Researcher: The target is biotin carboxylase from Bacillota: MFSKILVANRGEIAVRIIRACRELGIHTVAVYSEADKDALHAELADEAICIGPARSSDSYLNVQQILSAAHVTKAEAIHPGFGFLSENARFAEMCEEMNVVLSVPKVKQLMIWATKSTLEN

The starting minibinder is: SISSLSKLLQARIGAGFVSGNPQAENDLYRALRRHFPDASDDEIDEMADEARDAFYEDFDEDLREWIEGENQ

Modelled complex:
């Protein structure tokens, strides 16, 4: 069982992940940009790490900052939620290279494939 | 109502609205208006809310399965 999971998202997505982890006794690390330092998800998590300035490309989308946060806090796994890095193949490759378990929900993979096909028609 | 769309299209609409990306949200509102040209603004807003709610229900279920499966 994982002892610590980093939540690489914000807002309601992150809050839902943190609450589920808490129910199972799993320690959580939240990440937040400077604009989100008072956000609920950062307050709910057991640890919180600032990962950069307000712009998402410099924070929630910054693979190096996310992985550095996981390393420093000793998180065993990352849950990216939805959006941001959740569909980023390079991020997934780097997690694998660093032996960090990345959440890849099976339903989400099927929905991504089907949604792309449906909208192109 | 969004129930008239395929479940796969409903899922993408919900996922887009929960992304927090303003451009993705605008594109999805345009898509809703294209599929429902006679819908009022209020009806479009209700469809977006329904899609968000459906997305979060599926998300919560998948999340619990992942945590329990990985942590057994």
């Amino acid at each position: 069982m994982f002892s610590k999971i980093l939540v690489a998202n914000r807002g309601e997505i992150a809050v839902r992940i943190i609450r589920a982890c808490r129910e199972l006794g799993i320690h959580t690390v939240a990440v937040y940009s400077e604009a989100d330092k008072d956000a609920l998800h950062a307050e709910l998590a057991d640890e919180a790490i600032c990962i950069g300035p307000a712009r998402s490309s410099d924070s929630y989308l910054n693979v190096q900052q996310i992985l550095s946060a996981a390393h420093v806090t000793k998180a065993e796994a990352i849950h990216p939620g939805f959006g941001f890095l959740s569909e980023n193949a390079r991020f997934a490759e780097m997690c694998e290279e660093m032996n960090v378990v990345l959440s890849v929900p099976k339903v989400k993979q099927l929905m991504i494939w089907a949604t792309k096909s449906t909208l192109e028609n | 109502s969004i129930s008239s769309l395929s479940k796969l299209l409903q899922a993408r609409i919900g996922a887009g609205f929960v992304s927090g990306n303003p451009q993705a949200e605008n594109d999805l509102y345009r898509a809703l208006r294209r599929h429902f040209p006679d819908a009022s603004d209020d009806e479009i807003d209700e469809m977006a809310d329904e899609a968000r709610d459906a997305f979060y229900e599926d998300f919560d279920e998948d999340l619990r399965e992942w945590i329990e499966g990985e942590n057994q």

Modeller: All structures and binding outcomes here are computed predictions, not laboratory measurements.

Researcher: The first candidate is F55R+L63F+E70V. Binder Phe55 rests on target Phe82, Leu63 on target Ile17 and Ala20, and Glu70 on target Phe2. What happens?

Modeller: It is predicted to bind far worse, so the start remains the parent. No reliable pose emerges. Charge on a hydrophobic patch or crowding at position 63 could be responsible.

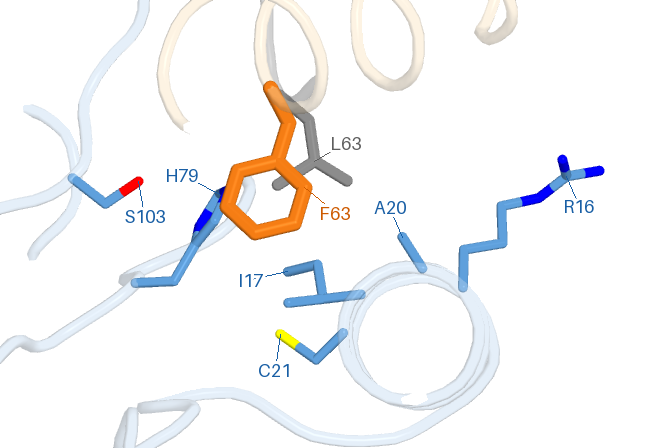
L63F near target Ile17 and Ala20, with the old side chain gray, the new orange and target residues blue. Throughout, dashed lines are the polar contacts of just the one model drawn; some don't hold up in repeat predictions, and the text doesn't count them.

Researcher: And Y56I+F59R+I67V? Binder Tyr56 and Phe59 share target Ile13 and Arg16, while binder Ile67 meets target Leu24.

Modeller: A large predicted loss, with no dependable placement. Arginine may be poorly suited to a largely hydrophobic site beside positive target Arg16.

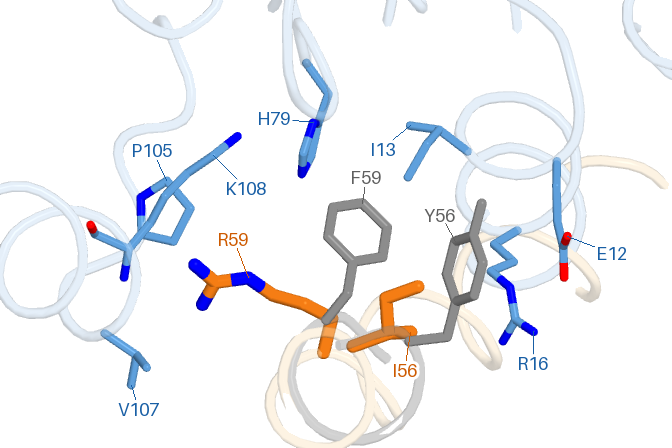
F59R and Y56I, overlaid on the parent's pose, near target Ile13, Arg16 and His79.

Researcher: What about L9I+E70I? The old side chains touch target Thr118 and Phe2, respectively.

Modeller: Predicted binding is essentially unchanged, and the parent stays. Binder Ile9 loses steady contact and Ile70 keeps target Phe2, suggesting neither original side chain is essential.

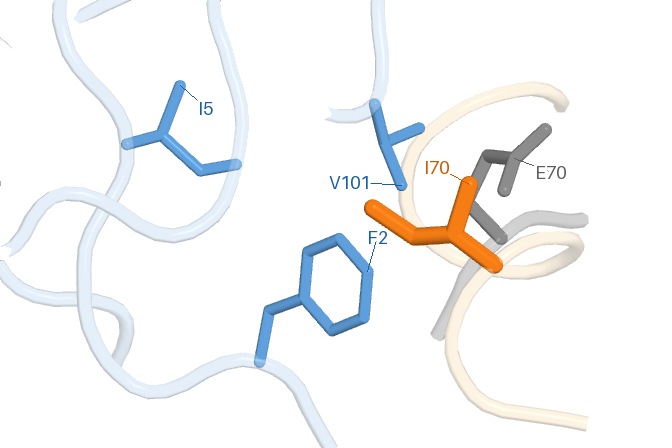
E70I beside target Phe2, Ile5 and Val101.

Researcher: I67L alters the binder's third helix where it meets target Leu24. How does it fare?

Modeller: It is predicted to bind better and becomes the parent. Leucine keeps that contact and adds target Ala20 and Cys21. Branching farther from the backbone probably fits this hydrophobic patch more closely.

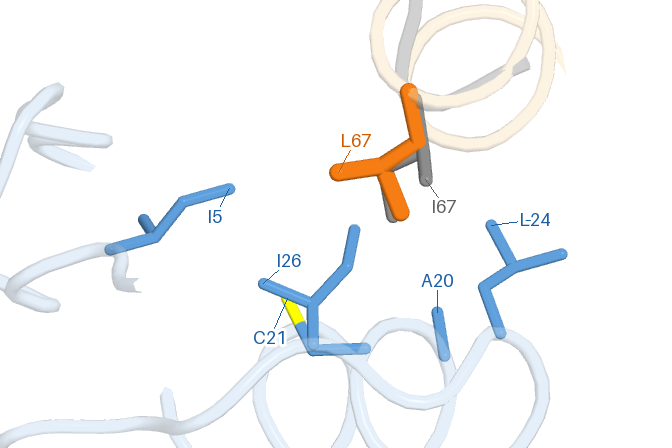
I67L with target Ala20, Cys21 and Leu24.

Researcher: Next is D27N+D58R+L63V. Binder Asp27 has no steady partner, Asp58 grazes target Val107, and Leu63 lies against target Ile17 and Ala20.

Modeller: This is superior by the score, and all three edits carry forward. Binder Asn27 brushes target Glu120, Arg58 lies on target Leu110, and Val63 meets target Ile17 and His79. Binder Ala15 and Phe55 also gain target Leu110. The smaller valine may let the helices settle, but credit cannot be assigned to one edit.

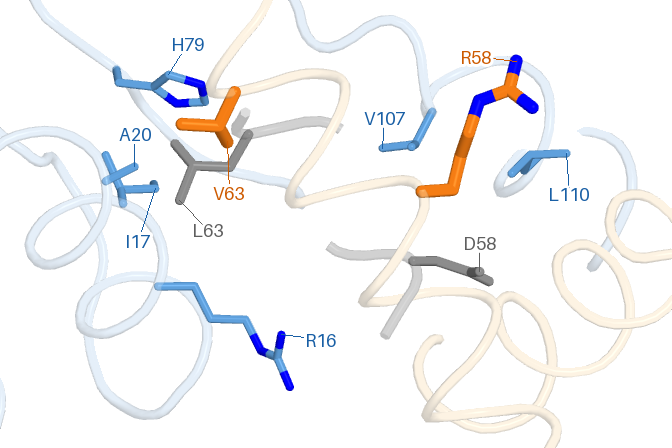
L63V and D58R among target Ile17, His79, Val107 and Leu110.

Researcher: How about R58A+D60P+E70D? Binder Arg58 touches target Leu110, Asp60 forms a salt bridge with target Arg16, and Glu70 now lacks steady contact.

Modeller: Predicted binding is sharply reduced, and the pose is uncertain. Proline cannot form that bridge and probably distorts the helix.

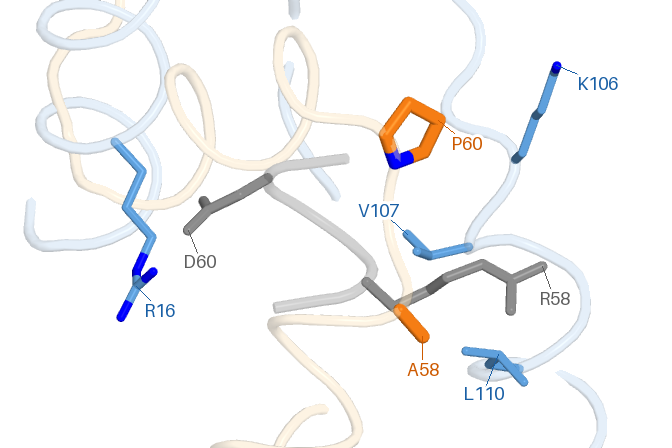
D60P and R58A, overlaid on the parent's pose, near target Arg16 and Leu110.

Researcher: And V63Y alone, where valine sits against target Ile17 and His79?

Modeller: It is far inferior by the score, without a trustworthy pose. The space likely cannot hold an aromatic ring, consistent with the earlier candidate containing L63F.

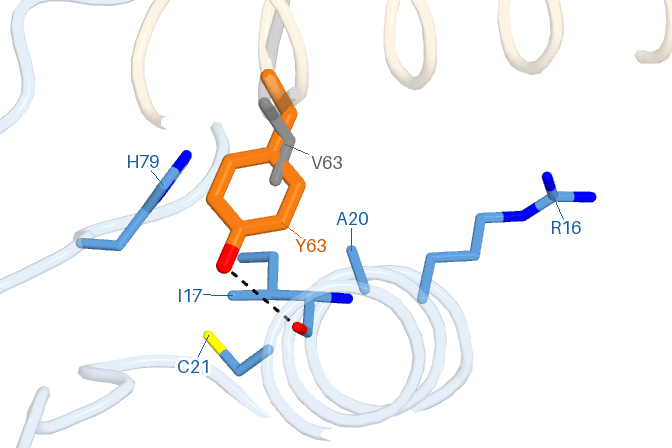
V63Y near target Ile17, Ala20 and His79.

Researcher: What does V63I do at that same site?

Modeller: It scores about level, so valine stays. Isoleucine contacts target Arg16 and Ile17, suggesting that a modestly larger aliphatic group fits.

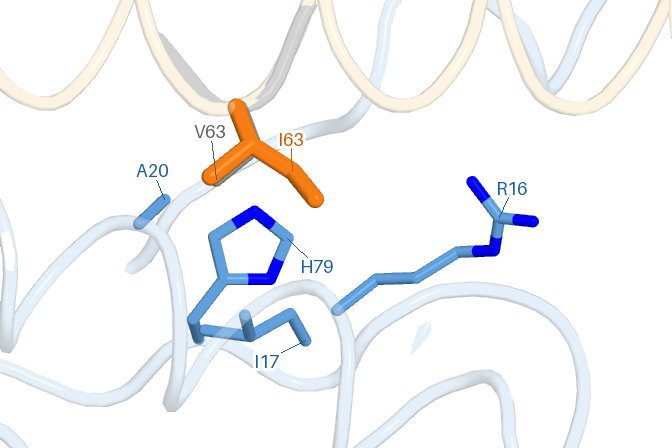
V63I beside target Arg16, Ile17 and His79.

Researcher: Consider F55I+Y56Q+N71W. Binder Phe55 contacts target Phe82, Val107, Leu110 and Met111; Tyr56 contacts target Glu12, Arg16 and Phe82; Asn71 skims target Met1 and Phe2.

Modeller: The combination is expected to hurt badly, and its placement is unresolved. Removing both neighbouring rings plausibly strips away packing around target Phe82, though the tryptophan could contribute.

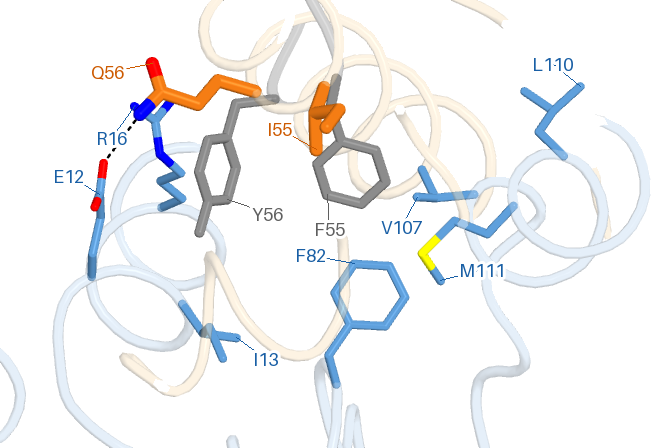
Y56Q and F55I with target Glu12, Arg16, Phe82 and Leu110.

Researcher: E65Y replaces a glutamate that forms a salt bridge with target Lys106. What follows?

Modeller: Little predicted change, and the parent is kept. Tyrosine only brushes the lysine, so the bridge seems dispensable.

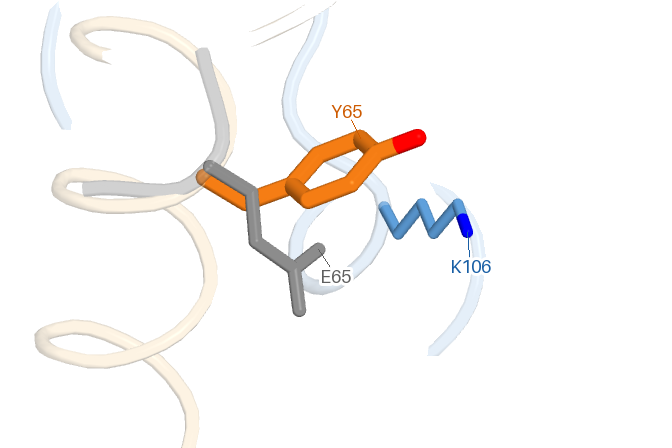
E65Y next to target Lys106.

Researcher: And V18I+E65D+E68K? Binder Val18 touches target Phe82 and Met111, Glu65 pairs with target Lys106, and Glu68 grazes target Met1 and Leu24.

Modeller: Predicted binding is about the same, so none is adopted. Binder Ile18 keeps only target Phe82, Asp65 hardly reaches the lysine, and Lys68 rests on target Leu24. Small gains and losses may cancel.

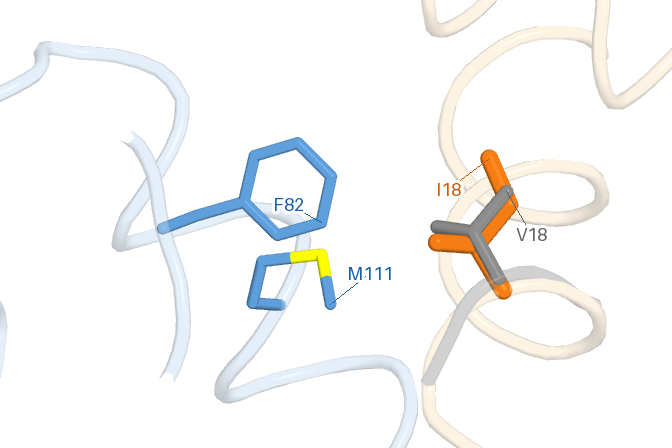
V18I near target Phe82 and Met111.

Researcher: What of V18F+N26D+W66L? Binder Val18 has those same partners, Asn26 has no steady one, and Trp66 nestles among target Phe2, Ile5, Ala77, His79 and Ser103.

Modeller: It is predicted to bind much worse. Binder Phe18 retains target Phe82, Asp26 stays unengaged, and Leu66 shifts to target Ser103, Val104 and Pro105. Vacating the tryptophan's pocket is a likely cause.

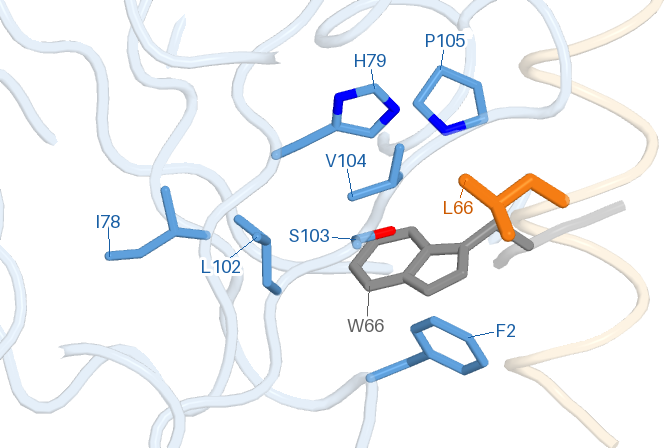
W66L among target Phe2, His79, Ser103 and Pro105.

Researcher: Then L28S+E68L? Binder Leu28 makes no steady contact, and Glu68 lightly touches target Met1 and Leu24.

Modeller: A predicted gain, making this the parent. Binder Leu68 settles on target Leu24, plausibly extending the hydrophobic contact. Binder Ser28 has no partner, but on its helix Ala24 gains target Ala114 and Thr115, and Asn27 hydrogen-bonds to target Ala114's backbone. Either edit could be responsible.

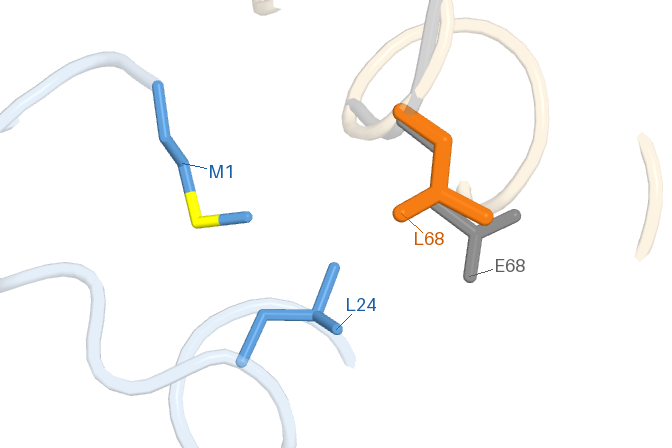
E68L beside target Met1 and Leu24.

Researcher: How does F59W+W66Y do? Binder Phe59 sits among target Ile13, Arg16, Ile17, His79, Gly81, Phe82 and Val107, and Trp66 occupies its pocket.

Modeller: Predicted binding is greatly reduced. Binder Trp59 keeps the same partners, while Tyr66 loses target Ile5 and Ala77. Incomplete filling at 66 or strain at 59 may explain it.

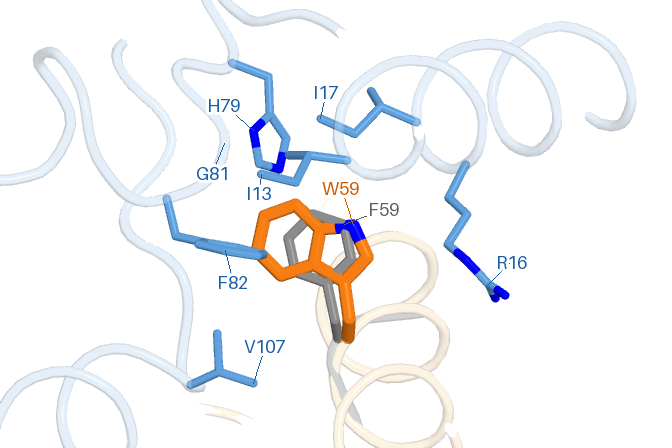
F59W with target Ile13, Ile17, His79 and Phe82.

Researcher: And N21Y+D62T+V63N? Binder loop residue Asn21 grazes target Thr115, Asp62 hydrogen-bonds to the backbone of target Lys106 and Val107, and Val63 meets target Ile17 and His79.

Modeller: By the score, it is far inferior. Binder Tyr21 reaches target Met111, Thr62 loses those backbone bonds, and Asn63 trades packing for a hydrogen bond to target His79. The new contacts probably cannot repay the lost ones.

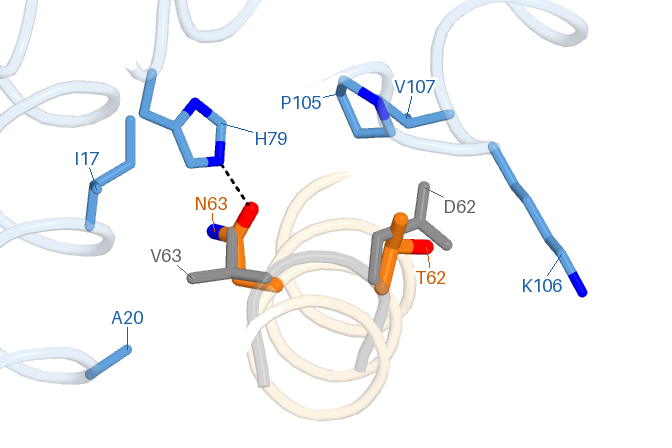
D62T and V63N near target Ile17, His79, Lys106 and Val107.

Researcher: F55M+F59V changes two rings whose shared partners are target Phe82 and Val107. What is the result?

Modeller: The predicted loss is large. Binder Met55 retains only target Val107, and Val59 only target Phe82. These side chains apparently cannot cover the surface that the rings span.

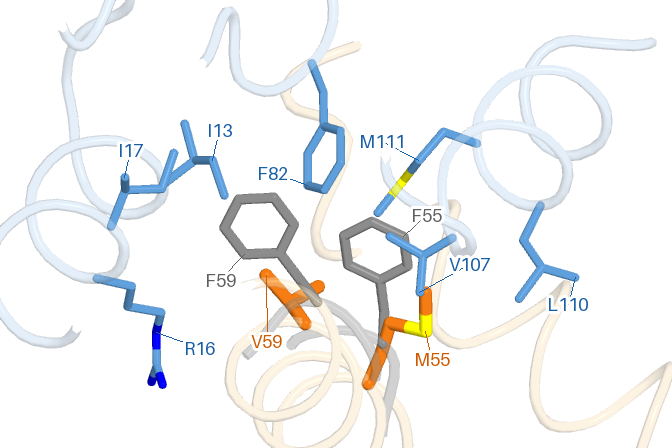
F59V and F55M among target Ile13, Phe82, Val107 and Met111.

Researcher: What about R58A by itself? In this parent the arginine only skims target Val107 and Leu110.

Modeller: Predicted binding is roughly unchanged, and arginine stays. Alanine still brushes target Val107. This points toward the other edits, probably proline, as the problem in R58A+D60P+E70D.

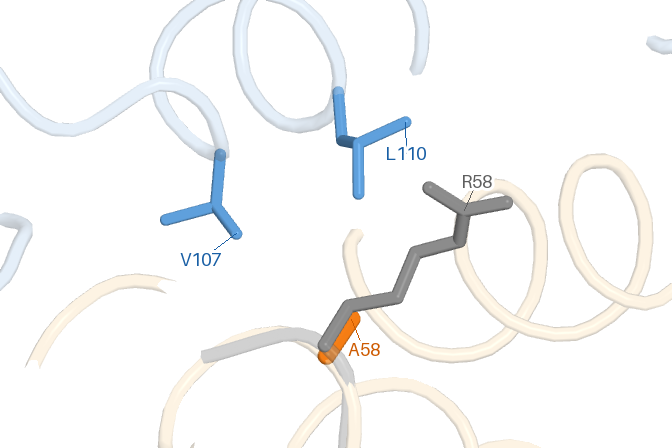
R58A beside target Val107 and Leu110.

Researcher: And D60G? The aspartate lies against target Arg16 and forms a salt bridge with it.

Modeller: That is expected to hurt greatly, leaving no reliable pose. Glycine removes the charge and may loosen the helix, and the two effects cannot be separated here.

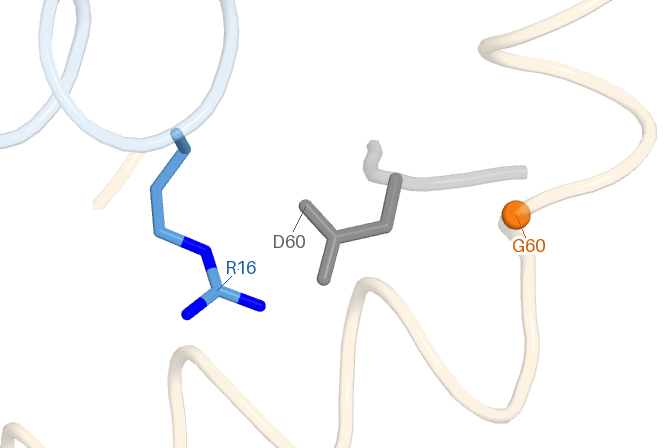
D60G next to target Arg16.

Researcher: Which design comes out best overall?

Modeller: The one carrying D27N+L28S+D58R+L63V+I67L+E68L, which has a confidently modelled interface and is predicted to bind far better than the start: SISSLSKLLQARIGAGFVSGNPQAENNSYRALRRHFPDASDDEIDEMADEARDAFYERFDEDVREWLLGENQ

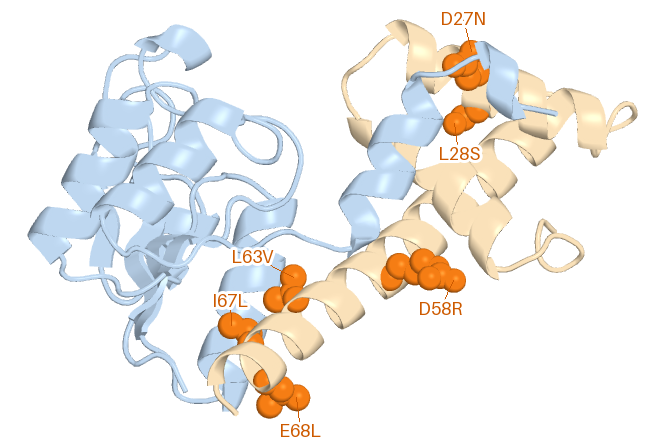
The final complex, with the target pale blue, the binder pale orange and side chains that differ from the start as orange spheres.

Researcher: What does this target want from a binder?

Modeller: The predictions favor an interface carried by the binder's third helix. Its Phe55, Tyr56 and Phe59 cover the surface around target Phe82, and its Trp66 reaches target Ile5 and Ala77, although the evidence for these rings comes from combined edits. They also favor valine or isoleucine at binder position 63, and leucine at 67 and perhaps 68, against target Leu24.

Among polar contacts, they favor binder Asp60 opposite target Arg16, and probably binder Asp62 against the target backbone, while binder positions 58, 65 and 70 appear more tolerant. They argue against shrinking the aromatic side chains, putting a ring or probably a polar group at 63, and placing glycine or proline at 60.